# A nanobody against a Bacillota helix-turn-helix domain

An arginine projects from one helix of this Bacillota helix-turn-helix domain, offering a positive tip for salt bridges and a long stem for packing. Here we follow a nanobody modelled against that face of the protein. All structures and binding outcomes come from computation, not from experiment.

Target: MNINILKTLMEKENISMYRLSKLSGIENKSIWNIVNNKRKDPQISTVVKIAKALDLTNDEFAELCGYRKDD

Starting nanobody: QVQLQESGGGLVQAGGSLRLSCAASERRLSLYDVGWFRQAPGREREFLAQINGIDDSTYYAESVKDRTTISRDNAKNTVYLEMNNLNADDTGIYFCAASTEGRTTRPSDYLYWGQGTQVTVSS

Predicted structure:
């Protein structure tokens, strides 16, 4: 998961780590570790929970996952 | 440009109903607690209703709860306020606003505001 993209999406919507925890159902500590790059490869189920919590488009999800098939 | 935009205001006859819409083009309203307020001439902004962004639970001011419904359509990025049995005291400017602070009736807890839509109740 691309942490810089995650931070950009959170900042764009003014969503704190605490709010993301509440929206996603993921524990505050786990969100903090992900955002602060202490947990570099979260499971895909965790990435999907974050993406759903932020109501991401398919394009934003691809960016969050680092997937660009033409690049 | 305006982050939130109210629509659906105008002239309404006493005893009638209103349905207001709050739409956003640059904000995902599904992420926020969205509230409705109104301001009558010469009076302070009054809380009416809120829909919570986490679980869609609703909260209403006591003065209007028996005739008011707040709802959300995330596919349209829109929040609605319906109010029935209108009277002259319902005349004012109606605002929607977005917060991340959970349930709150305080205007100062809301981060983003629409420009407001005028509702005028005539007899």
């Amino acid at each position: 998961m691309n942490i810089n993209i995650l931070k950009t999406l959170m900042e764009k919507e003014n969503i704190s780590m605490y709010r993301l925890s509440k929206l996603s159902g993921i524990e505050n500590k786990s969100i903090w570790n992900i955002v602060n790059n202490k947990r570099k490869d979260p499971q895909i189920s965790t990435v999907v929970k974050i993406a759903k919590a932020l109501d991401l488009t398919n394009d934003e999800f691809a960016e969050l996952c680092g997937y660009r098939k033409d690049d | 440009q305006v982050q939130l935009q109210e629509s659906g205001g105008g002239l309404v006859q006493a005893g009638g109903s209103l349905r207001l819409s709050c739409a956003a083009s640059e904000r995902r309203l599904s992420l926020y607690d969205v509230g409705w307020f109104r301001q009558a001439p010469g009076r302070e902004r009054e809380f009416l209703a809120q829909i919570n962004g986490i679980d869609d639970s609703t909260y209403y001011a006591e003065s209007v709860k028996d005739r008011t419904t707040i709802s959300r359509d995330n596919a349209k990025n829109t929040v609605y306020l319906e109010m029935n049995n209108l009277n002259a005291d319902d005349t004012g400017i109606y605002f929607c606003a977005a917060s991340t602070e959970g349930r709150t009736t305080r205007p100062s807890d809301y981060l983003y505001w629409g420009q407001g839509t005028q509702v005028t109740v005539s007899s």

Residues are numbered sequentially along each chain, not by an antibody scheme. The target's arginine is Arg19, and the site also includes helical Glu13, Lys22, Leu23 and Leu54, and loop residues Asn14, Ile15 and Asp55. Every substitution is in the nanobody, and each mutant is compared with the parent sequence, the best design up to that point.

## CDR2 and the Arg19 helix

We begin with isoleucine 54 to threonine, in CDR2, where isoleucine rests against target Arg19 and Lys22. The variant's predicted grip loosens. Threonine touches Lys22 and Leu23 but leaves Arg19, and this smaller, polar side chain probably covers the long hydrocarbon stems less well.

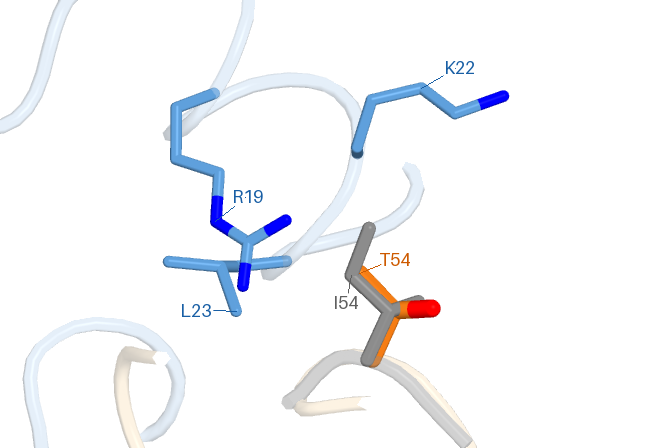
Isoleucine 54 to threonine beside target Arg19, Lys22 and Leu23, with the old side chain gray, the new one orange and the target's residues blue. In every panel, a dashed line is a polar contact in that particular model; the text goes by what most predictions agree on, which may be fewer bonds.

## CDR1 and the surface between Glu13 and Asp55

Arginine 28 to tyrosine comes with leucine 111 to asparagine. In CDR1, Arg28 forms salt bridges with target Glu13 and Glu60, while Leu111 in CDR3 grazes target Asn14. Under these substitutions, predicted binding is far worse. No reliable complex emerges. Losing a positive charge among acidic neighbors may matter, but the two effects cannot be separated.

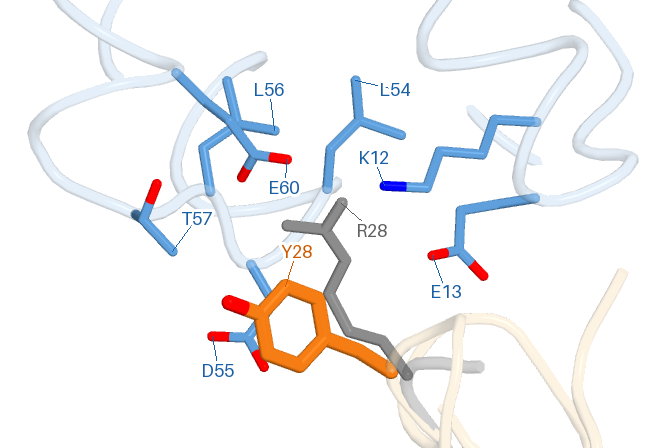
Arginine 28 to tyrosine, overlaid on the parent's pose near target Glu13, Asp55 and Glu60.

Next come serine 30 to methionine and leucine 31 to arginine. Ser30 hydrogen-bonds to target Asp55, and Leu31 nestles against target Glu13, Ile15 and Leu54. Computed binding afterward is much weaker, with no dependable pose. The pair removes a hydroxyl and puts a charge on a largely hydrophobic patch, and either could be costly.

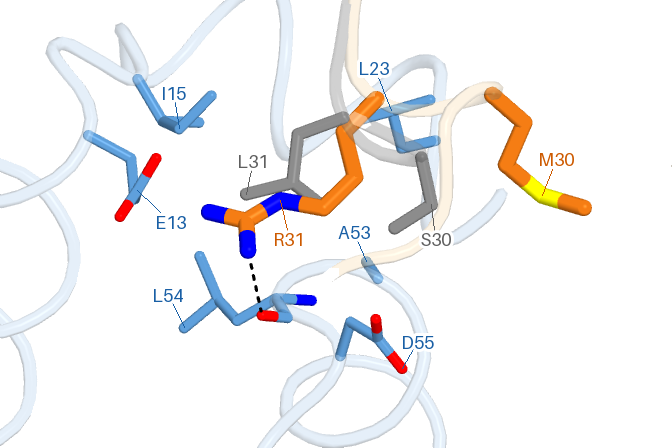
Serine 30 to methionine and leucine 31 to arginine near target Ile15, Leu54 and Asp55.

Another mutant combines leucine 31 to methionine, on that same patch, with aspartate 33 to valine. Asp33 forms a salt bridge with target Arg19. With these changes, the modelled association seems to deteriorate sharply, and the nanobody's placement becomes uncertain. Valine cannot balance the arginine's charge, although this mutant alone cannot assign blame.

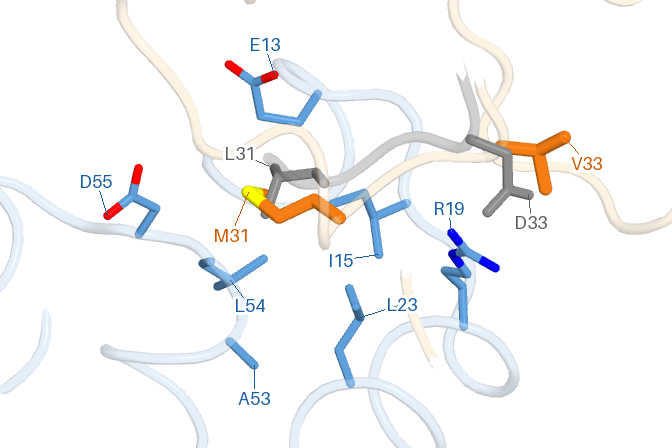
Leucine 31 to methionine and aspartate 33 to valine near target Ile15, Arg19 and Leu54.

Serine 30 to asparagine and tyrosine 32 to leucine alter two hydrogen-bonding residues: Ser30 reaches target Asp55, and Tyr32 the backbone of target Glu13. Our calculations indicate that the pair strongly disfavors complex formation. No trustworthy pose remains, perhaps because leucine lacks the ring or asparagine fits serine's place poorly.

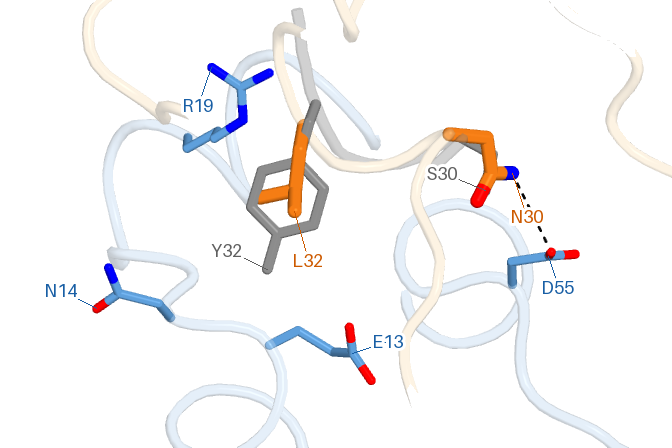
Serine 30 to asparagine and tyrosine 32 to leucine near target Glu13 and Asp55.

Tyrosine 32 to tryptophan changes only the ring that bonds to the target's Glu13 backbone. The predicted grip loosens. The model cannot settle on a pose, so it is only an inference that the larger ring is awkward to accommodate.

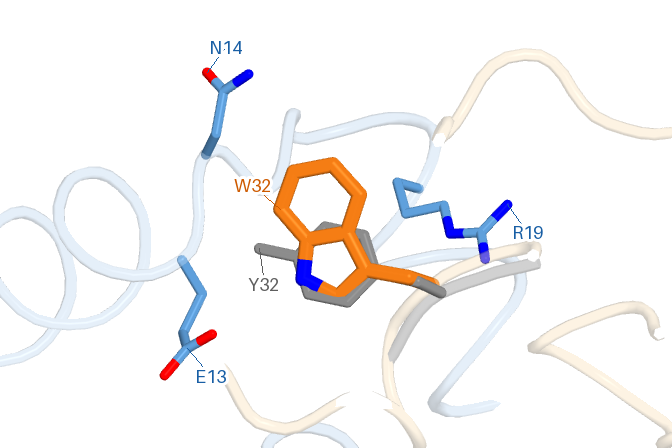
Tyrosine 32 to tryptophan beside target Glu13, Asn14 and Arg19.

Leucine 31 to methionine now appears alone, at the contact with target Glu13, Ile15 and Leu54. Under this substitution, predicted binding is better, and the mutant becomes the parent sequence. Methionine keeps Glu13 and Leu54, along with the backbone hydrogen bond to Arg19. The pose shifts: binder Arg27 gains contacts with target Asp55 and Glu60, and binder Arg28 no longer sits near the like-charged target Lys12. A flexible, unbranched side chain may permit this reseating. The result also points to Val33 as the problem in the earlier pair.

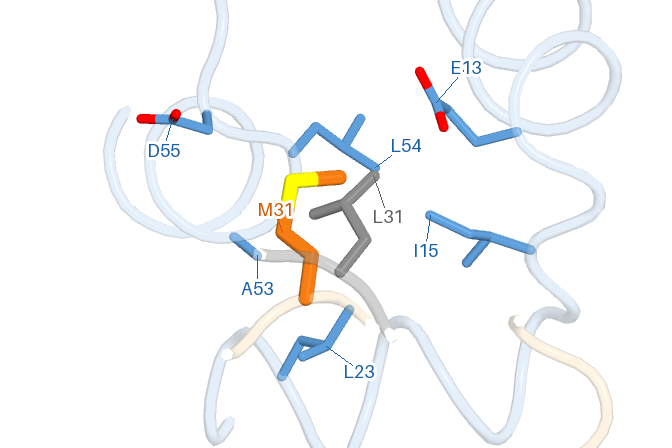
Leucine 31 to methionine among target Glu13, Ile15, Leu23 and Leu54.

## CDR1 and CDR3 around Glu13

Tyrosine 32 to phenylalanine removes the hydroxyl from a residue that now hydrogen-bonds to target Glu13. Computed binding after this change is weaker. The ring only brushes Glu13 and Arg19, and binder Met31 also loses Glu13. In this setting, little seems to replace the missing bond.

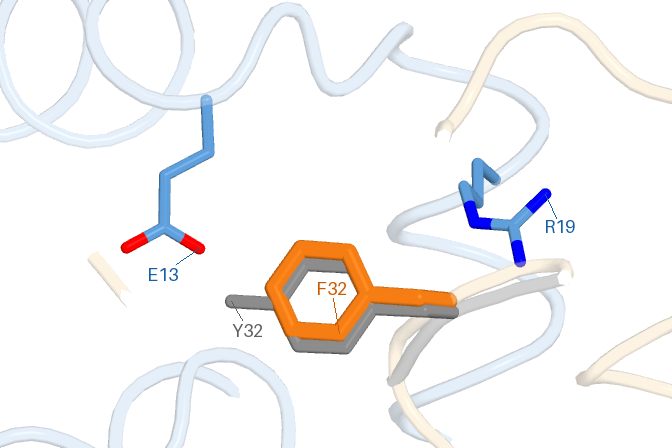
Tyrosine 32 to phenylalanine beside target Glu13 and Arg19.

Arginine 27 to tyrosine accompanies tyrosine 112 to lysine. Arg27 lies against target Asp55 and pairs with Glu60, while Tyr112 in CDR3 hydrogen-bonds to target Glu13. With both replaced, the predicted association seems to deteriorate badly. No convincing pose is found, and either lost interaction could be responsible.

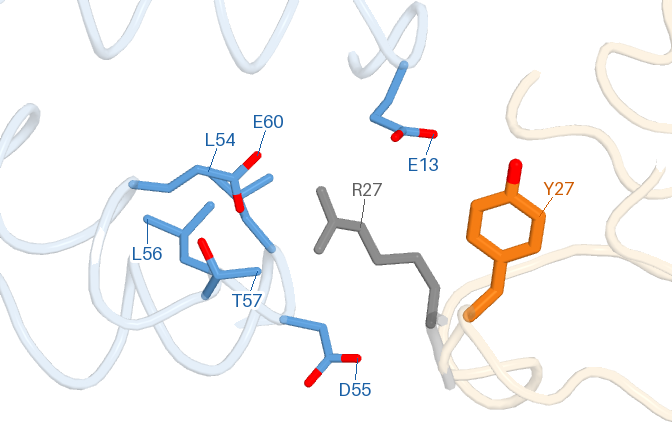
Arginine 27 to tyrosine, overlaid on the parent's pose near target Glu13, Asp55 and Glu60.

Tyrosine 32 to phenylalanine returns, this time with glutamate 101 to leucine in CDR3. The old residues hydrogen-bond to target Glu13 and Asn14, respectively. Our calculations indicate that the pair strongly favors complex formation, and it becomes the parent sequence, with Met31 retained. Phe32 now packs against Glu13, binder Arg27 trades its salt bridge with target Glu60 for one with Asp55, and binder Thr100 gains a backbone hydrogen bond to target Arg19.

Since phenylalanine alone was a setback, Leu101 makes the difference. Yet it hardly touches Asn14 or Arg19, so its own contacts do not explain the gain. Removing a negative charge near Glu13 may help.

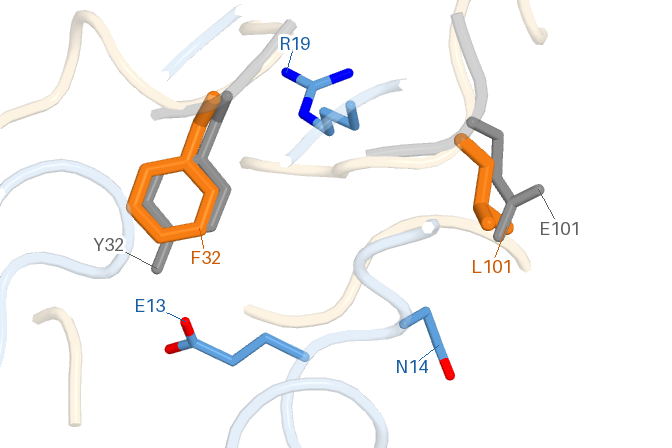
Tyrosine 32 to phenylalanine and glutamate 101 to leucine near target Glu13, Asn14 and Arg19.

Phenylalanine 32 to tyrosine restores the hydroxyl to the ring lying against target Glu13. The predicted grip loosens. The hydrogen bond returns, but binder Arg27 gives up salt bridges with target Glu13 and Asp55 for one with Glu60. The preferred ring evidently depends on its surroundings: tyrosine alongside binder Glu101, phenylalanine alongside Leu101.

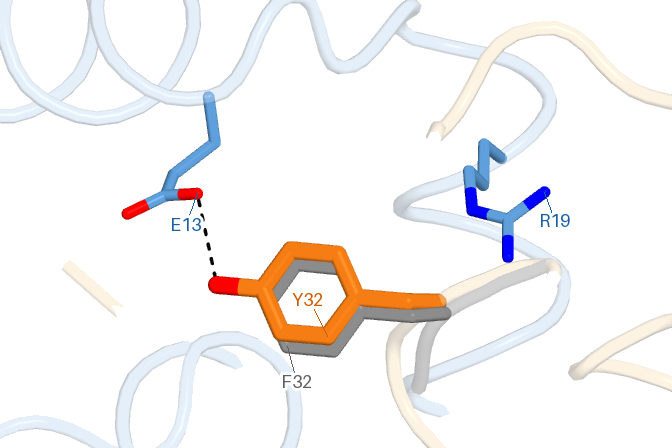
Phenylalanine 32 to tyrosine beside target Glu13 and Arg19.

## The Lys22 edge and the acidic side

In CDR2, glycine 53 to glutamate joins isoleucine 54 to phenylalanine. Gly53 skims target Arg19 and Leu23, and Ile54 covers target Arg19 and Lys22. Under these substitutions, modelled binding is far worse. Glutamate does form a salt bridge with Arg19, but phenylalanine keeps only Lys22, and binder Met31 loses a contact with target Leu23. The added bulk may outweigh the new charge pair.

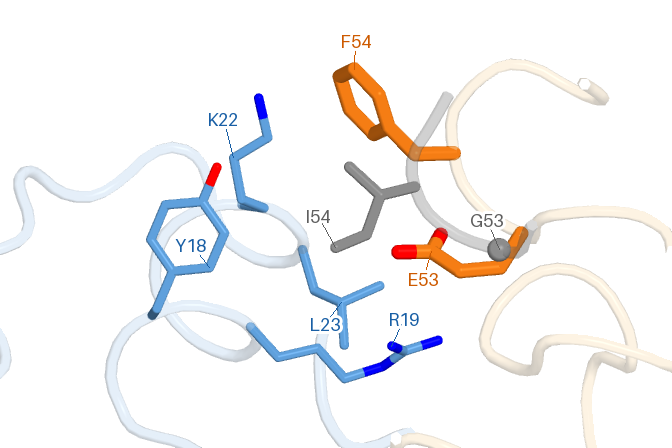
Glycine 53 to glutamate and isoleucine 54 to phenylalanine near target Arg19, Lys22 and Leu23.

Arginine 27 to lysine comes with phenylalanine 32 to leucine. Arg27 bridges target Glu13 and Asp55, and Phe32 leans on Glu13. Predicted binding afterward is much weaker. Lysine keeps only the Glu13 salt bridge, and leucine leaves Glu13, merely brushing target Arg19. Arginine's broad tip and the flat ring may each offer something their replacements lack.

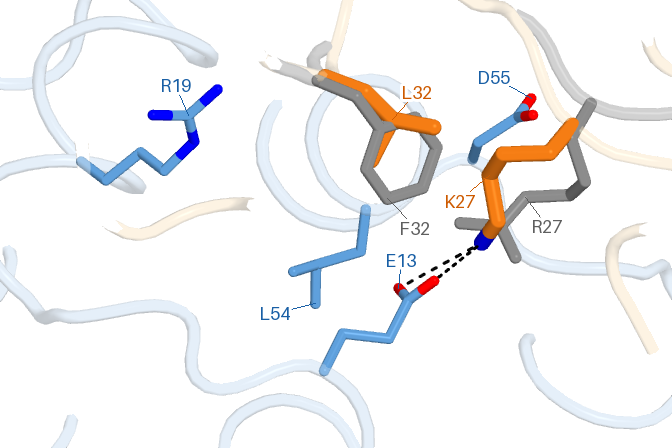
Arginine 27 to lysine and phenylalanine 32 to leucine near target Glu13, Arg19 and Asp55.

Arginine 28 to tyrosine is now paired with leucine 111 to isoleucine. Here Arg28 forms a salt bridge with target Asp55 and bonds to the backbone of target Lys52, while Leu111 contacts target Glu13. With this pair, the computed association seems to deteriorate. Isoleucine preserves its contact, but tyrosine retains only a backbone hydrogen bond to Asp55, making the lost arginine the likelier cause.

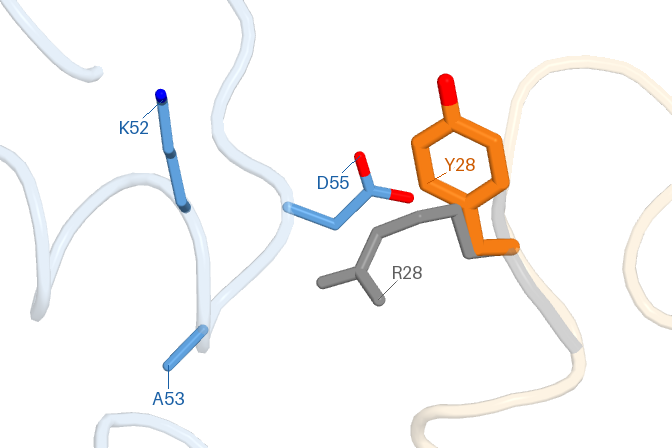
Arginine 28 to tyrosine beside target Lys52, Ala53 and Asp55.

Methionine 31 to leucine and isoleucine 54 to alanine shorten two side chains. Met31 spans target Leu23, Leu54 and Asp55, and binder Ile54 covers target Arg19 and Lys22. Our calculations indicate that the pair strongly disfavors complex formation. Leucine packs only against target Leu54, and alanine scarcely reaches the helix. Both losses probably contribute.

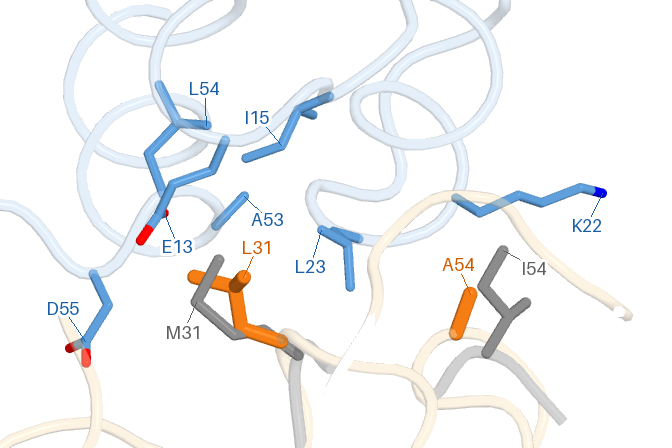
Methionine 31 to leucine and isoleucine 54 to alanine near target Lys22, Leu23 and Leu54.

## The side chains that meet Glu13

Arginine 27 to leucine is combined with tyrosine 112 to serine. Arg27 pairs with target Glu13 and Asp55, and Tyr112 both hydrogen-bonds to Glu13 and lies against it. The predicted grip loosens greatly. No credible pose survives, plausibly because Glu13 loses two partners at once.

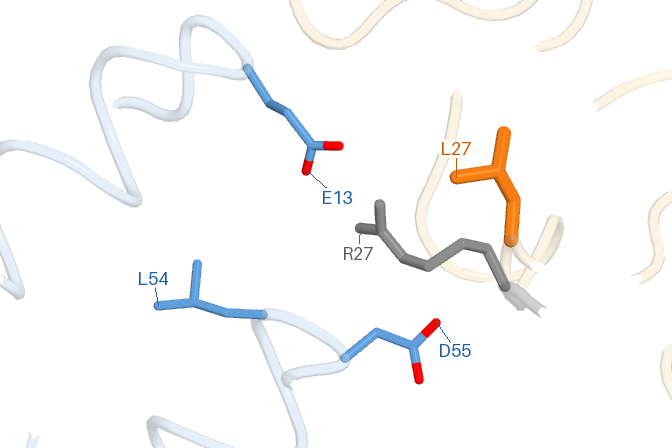
Arginine 27 to leucine, overlaid on the parent's pose near target Glu13, Leu54 and Asp55.

Tyrosine 112 to serine alone tests that double contact with target Glu13. Under this substitution, predicted binding is far worse. Serine makes no lasting target contact, and binder Arg27 loses its salt bridge with target Asp55. A hydroxyl apparently needs the ring to carry it within reach.

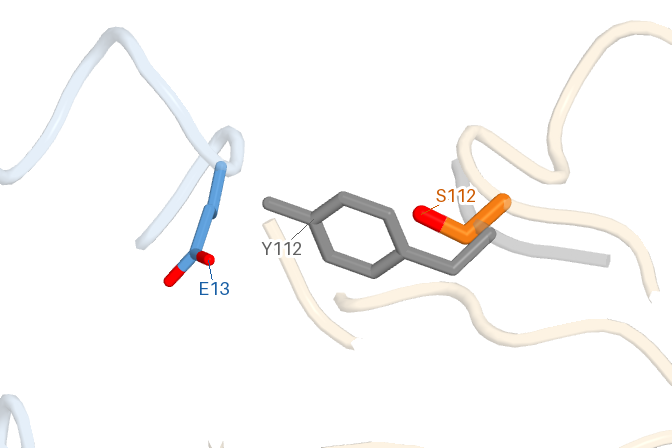
Tyrosine 112 to serine beside target Glu13.

Phenylalanine 32 to serine replaces the other ring lying against target Glu13. Computed binding after this change is much weaker, and no clear pose emerges. Serine is probably too small to fill the space.

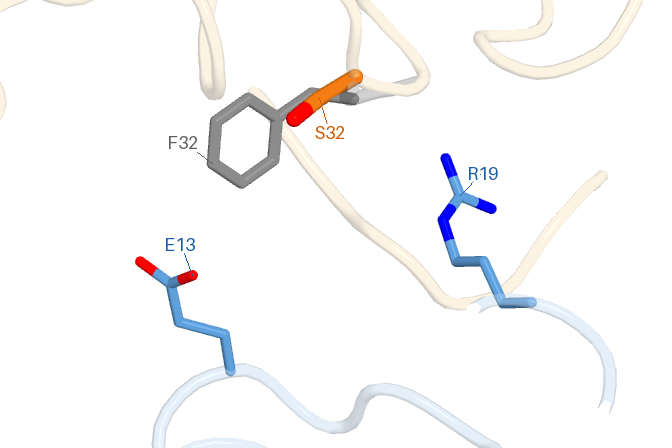
Phenylalanine 32 to serine, overlaid on the parent's pose near target Glu13 and Arg19.

## What this target wants

The best design carries leucine 31 to methionine, tyrosine 32 to phenylalanine and glutamate 101 to leucine. It is predicted to bind far better than the starting nanobody, with a confidently modelled interface.

Final nanobody: QVQLQESGGGLVQAGGSLRLSCAASERRLSMFDVGWFRQAPGREREFLAQINGIDDSTYYAESVKDRTTISRDNAKNTVYLEMNNLNADDTGIYFCAASTLGRTTRPSDYLYWGQGTQVTVSS

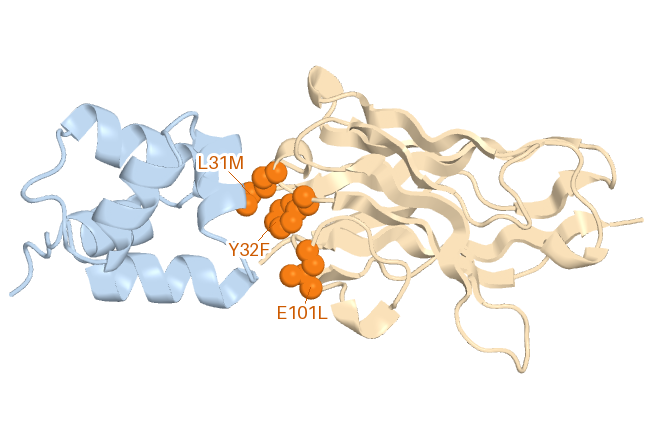
The final complex, with the target pale blue, the nanobody pale orange and the side chains that differ from the start as orange spheres.

On the target's acidic side, the predictions favor arginines at binder positions 27 and 28 for Asp55, with Arg27 also reaching Glu13. They favor rings around Glu13: tyrosine at 112 and, when leucine replaces glutamate at 101, phenylalanine at 32. A flexible methionine at 31 suits the target's Leu23 and Leu54. Target Arg19 is best served in these models by aspartate at binder position 33 and isoleucine at 54, which also covers Lys22.

The predictions argue against small side chains at 32, 54 or 112, tryptophan at 32, and extra bulk in CDR2, though that last lesson and those for the arginines and Asp33 rest on paired substitutions. They also caution against valuing a contact in isolation, since a new salt bridge or hydrogen bond can come with a poorer fit overall.